Designing a minibinder against a bacterial DUF3846 domain-containing protein

The surface to be covered is the edge of the target's C-terminal strand, a largely hydrophobic stretch flanked by loops. The target is a bacterial DUF3846 domain-containing protein, possibly just one domain of it, and the binder has 70 residues. All structures and outcomes here are computed, so every change in binding is a prediction rather than a measurement.

Target sequence: MKEEKIKVLALLPMELPKEIELDNTLEAMQKFVGGLIECITLSDTGSAVTLVCNDEGKLLGLPLNRPLWDGADVLAGPGFLAGCDNEGNLTSLPQSAMDFYKEKFRAFIIEI

Starting binder: GKRRALVNMIMKVDGVKIEQPIIVYDKKSDLSHEELKKRVRKLLIDLMKKKRPDAKNVSTDLEVEDLPDQ

Predicted structure:
């Protein structure tokens, strides 16, 4: 059964991570990131965590958000973290992952 | 390549201590740590003032550490 609304961790350029509630629809997700979505699996916590972001964020020149994989890549533009079930549906982010990523992504990028 | 640096900012806003780590991407890679601190301090104070326009007593202290290239 798919949740109608999910609790996610919003990652916005130059802002602290923030817990928000988001409609669990493609339309809401595309509106949040400003375009078509890309889903990237993060494996830091042992739980299935999905980073949802703009699939053309770097090509569009969106503001840099956070480094990925210790700086090997970079998130550009708005994104959010959600949980993922065994069927690939996005779910609310578990609180332990919420707390972990609030700390991991507390540092944001500033370009000078 | 861009230079990356970790800047740990300690800010006091009306007596409340805030610690904010920042990852700086420096396009030119030619700034000294002191010049980098000056630019980062200005940007962060401006950002803080936008979020809390009624803040009066803002001071900052910054420490800089260069990050390795990837």
């Amino acid at each position: 059964m798919k949740e109608e609304k999910i609790k996610v961790l919003a990652l916005l350029p130059m802002e602290l991570p923030k817990e928000i509630e988001l409609d669990n629809t493609l339309e809401a997700m595309q509106k949040f990131v400003g375009g078509l979505i890309e889903c990237i699996t993060l494996s830091d916590t042992g739980s299935a965590v999905t980073l949802v972001c703009n699939d053309e964020g770097k090509l569009l020149g969106l503001p840099l958000n956070r480094p990925l994989w210790d700086g090997a890549d970079v998130l550009a533009g708005p994104g959010f973290l959600a949980g993922c079930d065994n069927e690939g549906n996005l779910t609310s982010l578990p609180q332990s992952a919420m707390d972990f990523y609030k700390e991991k992504f507390r540092a944001f990028i500033i370009e000078i | 390549g861009k230079r990356r640096a970790l800047v740990n900012m300690i800010m006091k806003v009306d007596g409340v201590k805030i610690e904010q780590p920042i990852i700086v991407y420096d396009k030119k890679s030619d700034l000294s740590h002191e010049e980098l601190k000056k630019r980062v301090r200005k940007l962060l104070i401006d950002l803080m003032k936008k979020k809390r326009p009624d803040a009066k007593n803002v001071s900052t202290d910054l420490e800089v550490e260069d990050l390795p290239d990837q």

The binder's second strand lies alongside the target strand, with binder I23 and Y25 making backbone hydrogen bonds to target F108, I110 and I112. Binder L44, in the first helix, rests against target F108 and I110. Each round mutates the reference, meaning the best binder so far, and mutations carry forward only when they yield a new reference.

Q: In round 1, what does I to V at position 23, in the second strand, do?

A: Predicted binding is essentially unchanged. The smaller valine loses touch with target A107 but keeps the contact with target P67 and the backbone pairing.

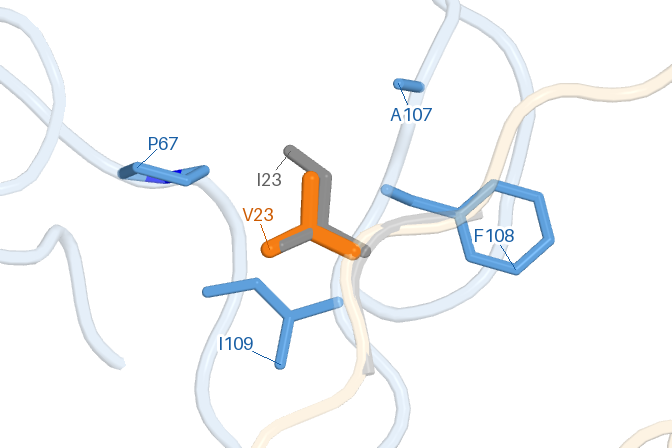
I to V at position 23, with the old side chain in gray, the new one in orange, and target P67, A107, F108 and I109 in blue. Dashes in these pictures mark polar contacts in a single prediction; the description keeps to bonds found in a majority of the models.

Q: What follows from L to R at position 47, in the first helix, in round 2?

A: The modelled interaction gets stronger, and this becomes the reference. Leucine only grazes target M14, whereas arginine lies against it and hydrogen-bonds to its backbone, suggesting that a long hydrogen-bond donor suits this loop. Binder K27 also gains a backbone bond to target I112.

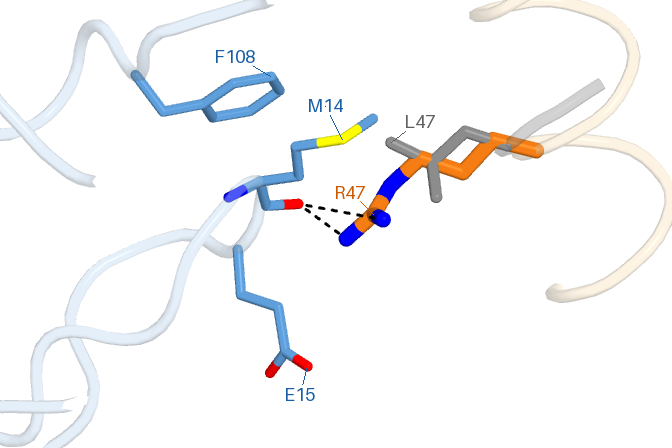
L to R at position 47, near target M14, E15 and F108.

Q: Round 3 combines I to F at strand position 23 with L to F at helix position 43. How does it fare?

A: Predicted binding is reduced. Binder F23 adds contact with target F108 and I109, while binder F43 meets target M14 and I110 as leucine does. The contacts do not explain the decline.

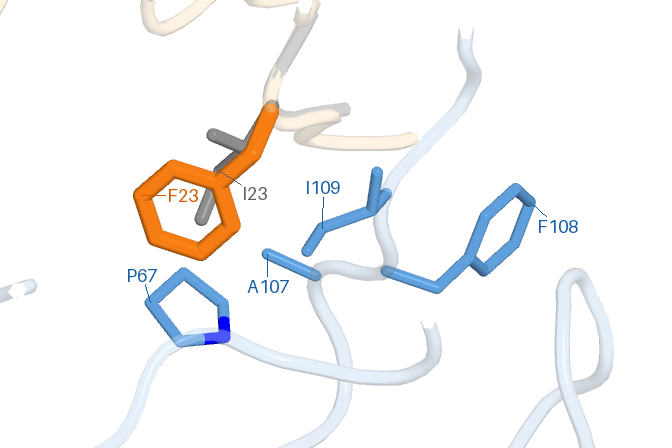
I to F at position 23, beside target P67, A107, F108 and I109.

Q: Does K to Q at position 50, in the first helix, matter in round 4?

A: Predicted binding stays about level. Neither side chain has a lasting contact with the target.

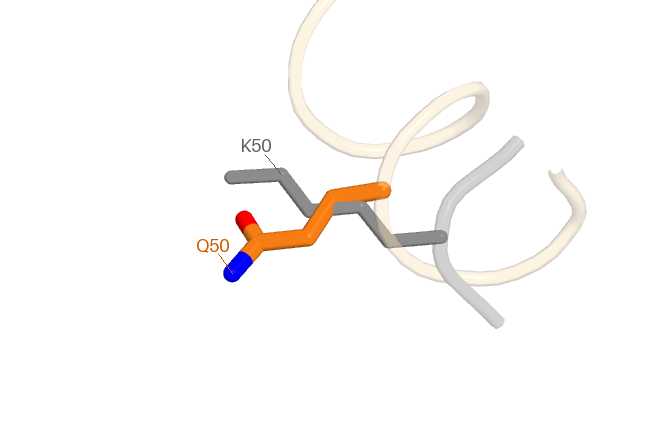
K to Q at position 50, with no target residue close enough to draw.

Q: What happens in round 5, with Q to K at position 20 and Y to F at position 25, both in the second strand?

A: The modelled interaction gets much weaker. Lysine gives up glutamine's hydrogen bond to the target R106 backbone and its contact with target F108. Phenylalanine keeps tyrosine's partners despite lacking the hydroxyl. The lost contacts point toward position 20, but neither mutation is tested alone.

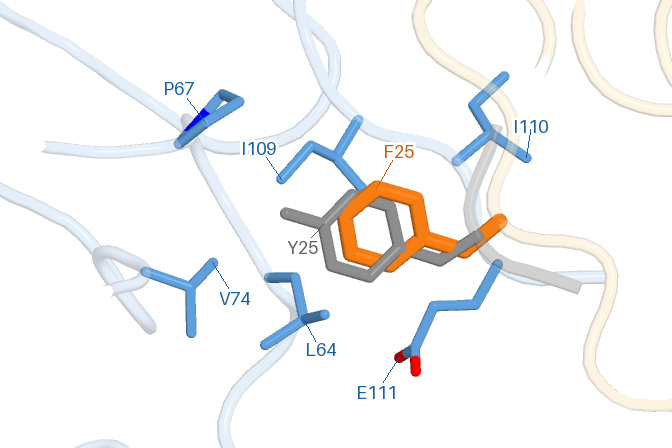
Y to F at position 25, among target L64, I109, I110 and E111.

Q: And Q to W at position 20 by itself, in round 6?

A: This reduces predicted binding. Tryptophan reaches target L16 but loses both the bond to target R106 and the contact with target F108, apparently a poor trade.

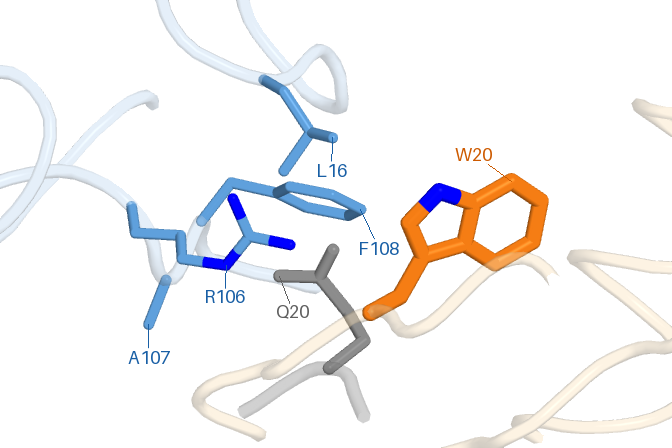
Q to W at position 20, near target L16, R106 and F108.

Q: Round 7 makes Q to Y at position 70, the binder's C-terminal residue. What is the effect?

A: There is no appreciable change in predicted binding. Glutamine touches target G71 and tyrosine finds no stable partner, so that contact seems dispensable.

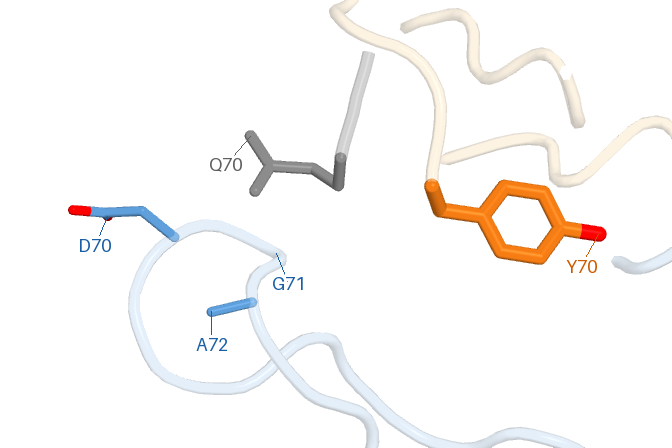
Q to Y at position 70, with target D70, G71 and A72.

Q: How does round 8 turn out, with L to F at position 36 in the first helix?

A: The modelled interaction weakens. Both side chains touch target I112, but binder K27 loses its backbone bond to that residue, binder L31 loses touch with it, and binder Y25 leaves target E111. The larger ring may disturb the fit around the target's terminus.

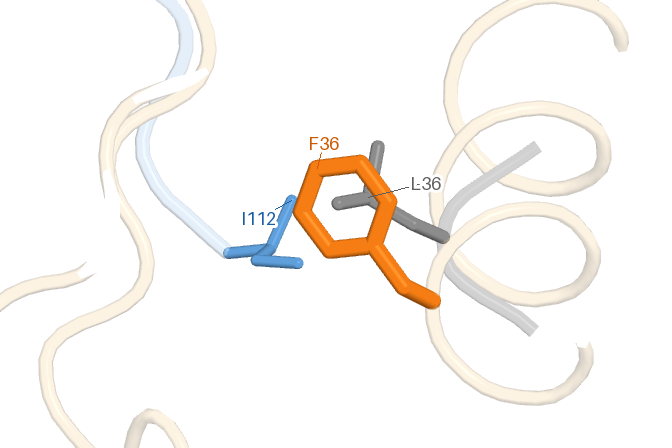
L to F at position 36, next to target I112.

Q: What about E to Y at position 19, in the second strand, in round 9?

A: Predicted binding holds roughly steady. Either residue bonds to target R106 through its own backbone, which probably makes the side chain unimportant.

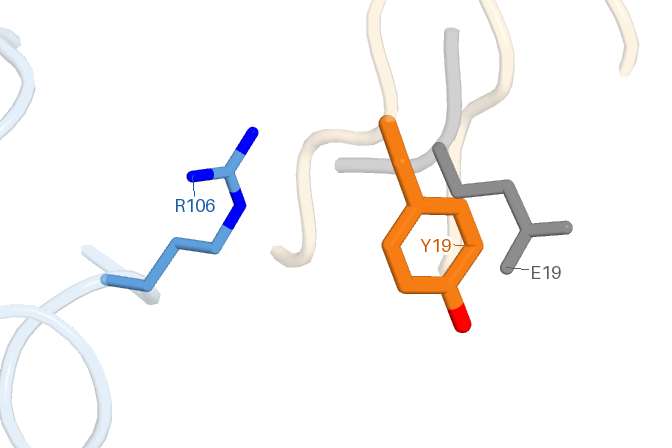
E to Y at position 19, beside target R106.

Q: In round 10, what comes of Y to N at strand position 25?

A: Predicted binding is sharply reduced. Asparagine preserves the backbone bonds and still touches target E111, but loses target L64 and I109. Covering those hydrophobic side chains is likely the ring's main contribution.

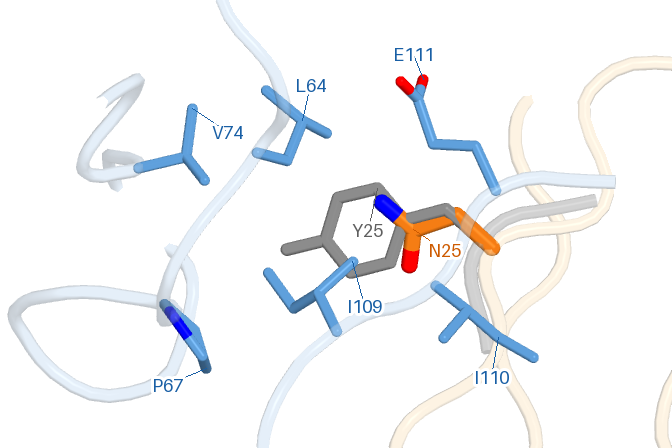
Y to N at position 25, among target L64, I109, I110 and E111.

Q: Round 11 pairs P to Q at strand position 21 with L to I at helix position 43. What results?

A: Predicted binding is improved, and both mutations enter the reference. Proline rests on target A107, while glutamine only brushes target R106, A107 and F108. Isoleucine keeps target I110 but drops target M14. These contacts do not account for the gain. Removing proline may favor a regular strand, but neither mutation can be credited separately.

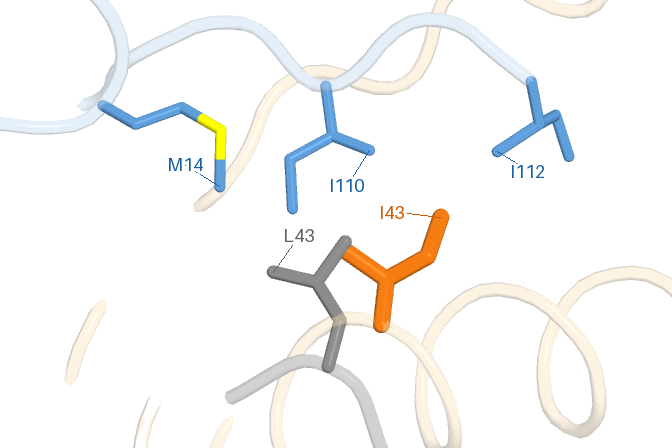
L to I at position 43, near target M14, I110 and I112.

Q: What do V to M at strand position 24 and R to W at helix position 39 do in round 12?

A: Together they make the modelled interaction far weaker. Methionine adds target I110 to valine's contact with target I112, and tryptophan also reaches target I112, where arginine has no steady partner. Binder I22 loses target F108. Crowding is plausible, though either mutation could be responsible.

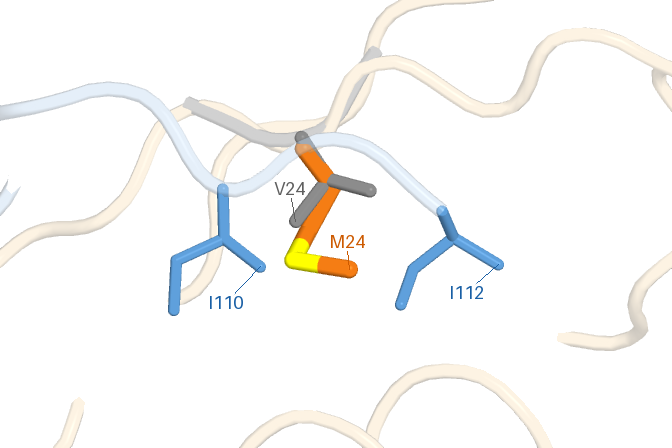
V to M at position 24, beside target I110 and I112.

Q: Round 13 brings Q to Y at strand position 20. How does it compare?

A: The modelled interaction strengthens, giving a new reference. Tyrosine forgoes the bond to target R106 but reaches target L16 while, unlike tryptophan, retaining target F108. Bridging these hydrophobic residues may explain the gain. Binder Q21 also forms a backbone bond with target F108.

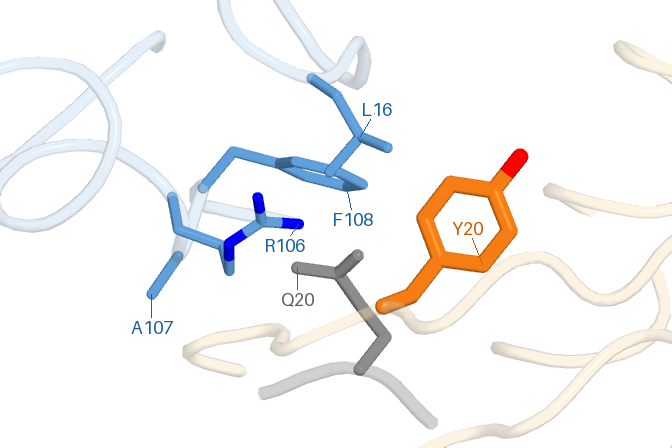
Q to Y at position 20, near target L16, R106 and F108.

Q: Where do Q to L at strand position 21 and R to F at helix position 47 lead in round 14?

A: To greatly reduced predicted binding. Leucine keeps glutamine's contacts and adds target R106. In the reference, binder R47 bonds to the target P13 backbone, lies against target M14 and forms a salt bridge with target E15. Phenylalanine exchanges all this for contact with target F108, the likelier cause, although the mutations are not separated.

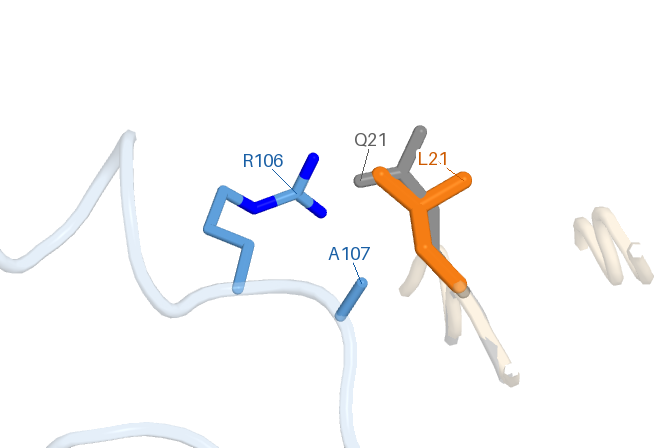
Q to L at position 21, beside target R106 and A107.

Q: In round 15, what does E to D at strand position 19 change?

A: Predicted binding is much the same. Glutamate only skims target L16 and R106, and aspartate's backbone bond to the latter brings no evident benefit.

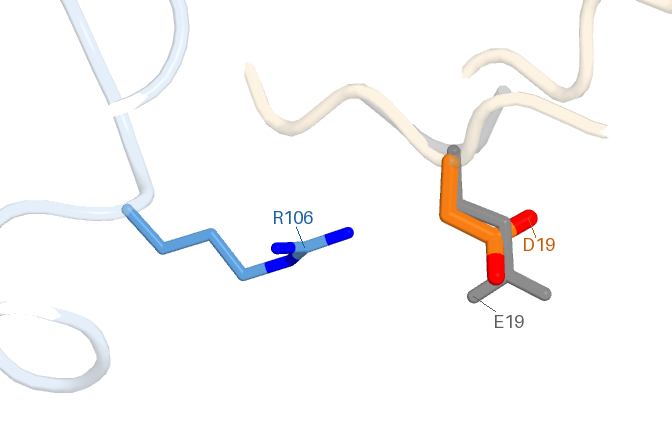
E to D at position 19, next to target R106.

Q: How does the design respond to R to A at helix position 39 in round 16?

A: The modelled interaction is about as strong as before. Arginine touches target I112 in the current reference, and so does alanine, so the long charged side chain appears unnecessary.

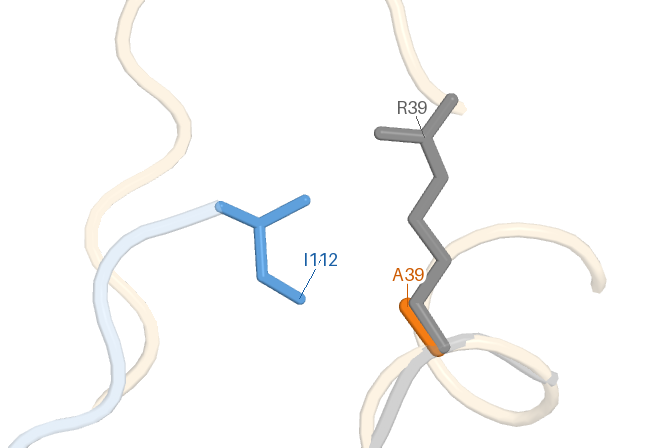
R to A at position 39, near target I112.

Q: Round 17 joins Y to Q at strand position 20 with R to F at helix position 47. What happens?

A: Predicted binding is reduced. Glutamine regains the bond to target R106 but loses target L16. Phenylalanine touches target M14 without arginine's polar links to target P13 and E15. Undoing round 13 probably contributes, while phenylalanine's own share is uncertain.

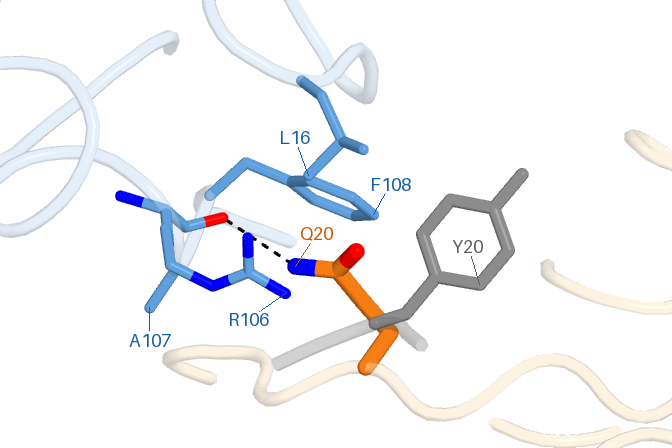
Y to Q at position 20, with target L16, R106 and F108.

The best design overall is the reference from round 13. It carries Q to Y at position 20, P to Q at position 21, L to I at position 43 and L to R at position 47. Its predicted binding is greatly improved over the start, and its interface is modelled with confidence.

Final binder: GKRRALVNMIMKVDGVKIEYQIIVYDKKSDLSHEELKKRVRKILIDRMKKKRPDAKNVSTDLEVEDLPDQ

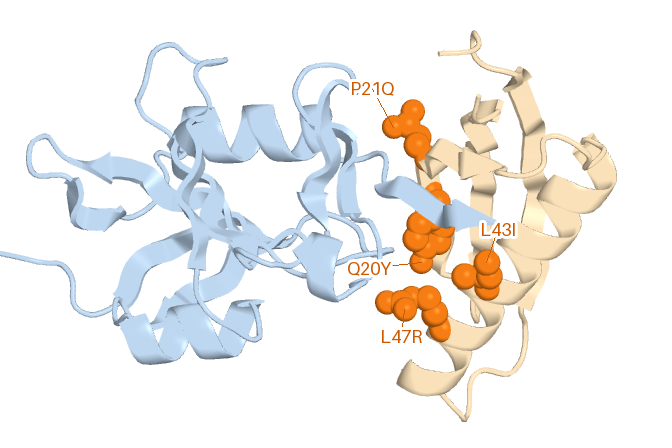
The final complex, with the target in pale blue, the binder in pale orange and side chains that differ from the start as orange spheres.

Against this target, the predictions favor a strand whose backbone at binder positions 21, 23 and 25 pairs with target F108, I110 and I112. Its side chains cover the adjoining hydrophobic surface: tyrosine at 20 spans target L16 and F108, branched aliphatic residues occupy 22 to 24, and tyrosine at 25 covers target L64 and I109. In the helix, they favor aliphatic residues at 43 and 44 over target I110, and arginine at 47 against the target loop from P13 to E15, where binder K51 also forms a salt bridge. Glutamine at 21 and isoleucine at 43 are supported only as a pair.

Binder positions 19, 50 and 70 tolerate the substitutions tried, and 39 accepts alanine. The predictions argue against a small polar residue at 25, tryptophan at 20 and phenylalanine at 36. With less certainty, because the mutations come in pairs, they also discourage lysine at 20, phenylalanine at 47 and bulkier residues at 23, 24, 39 and 43, even where these add contacts.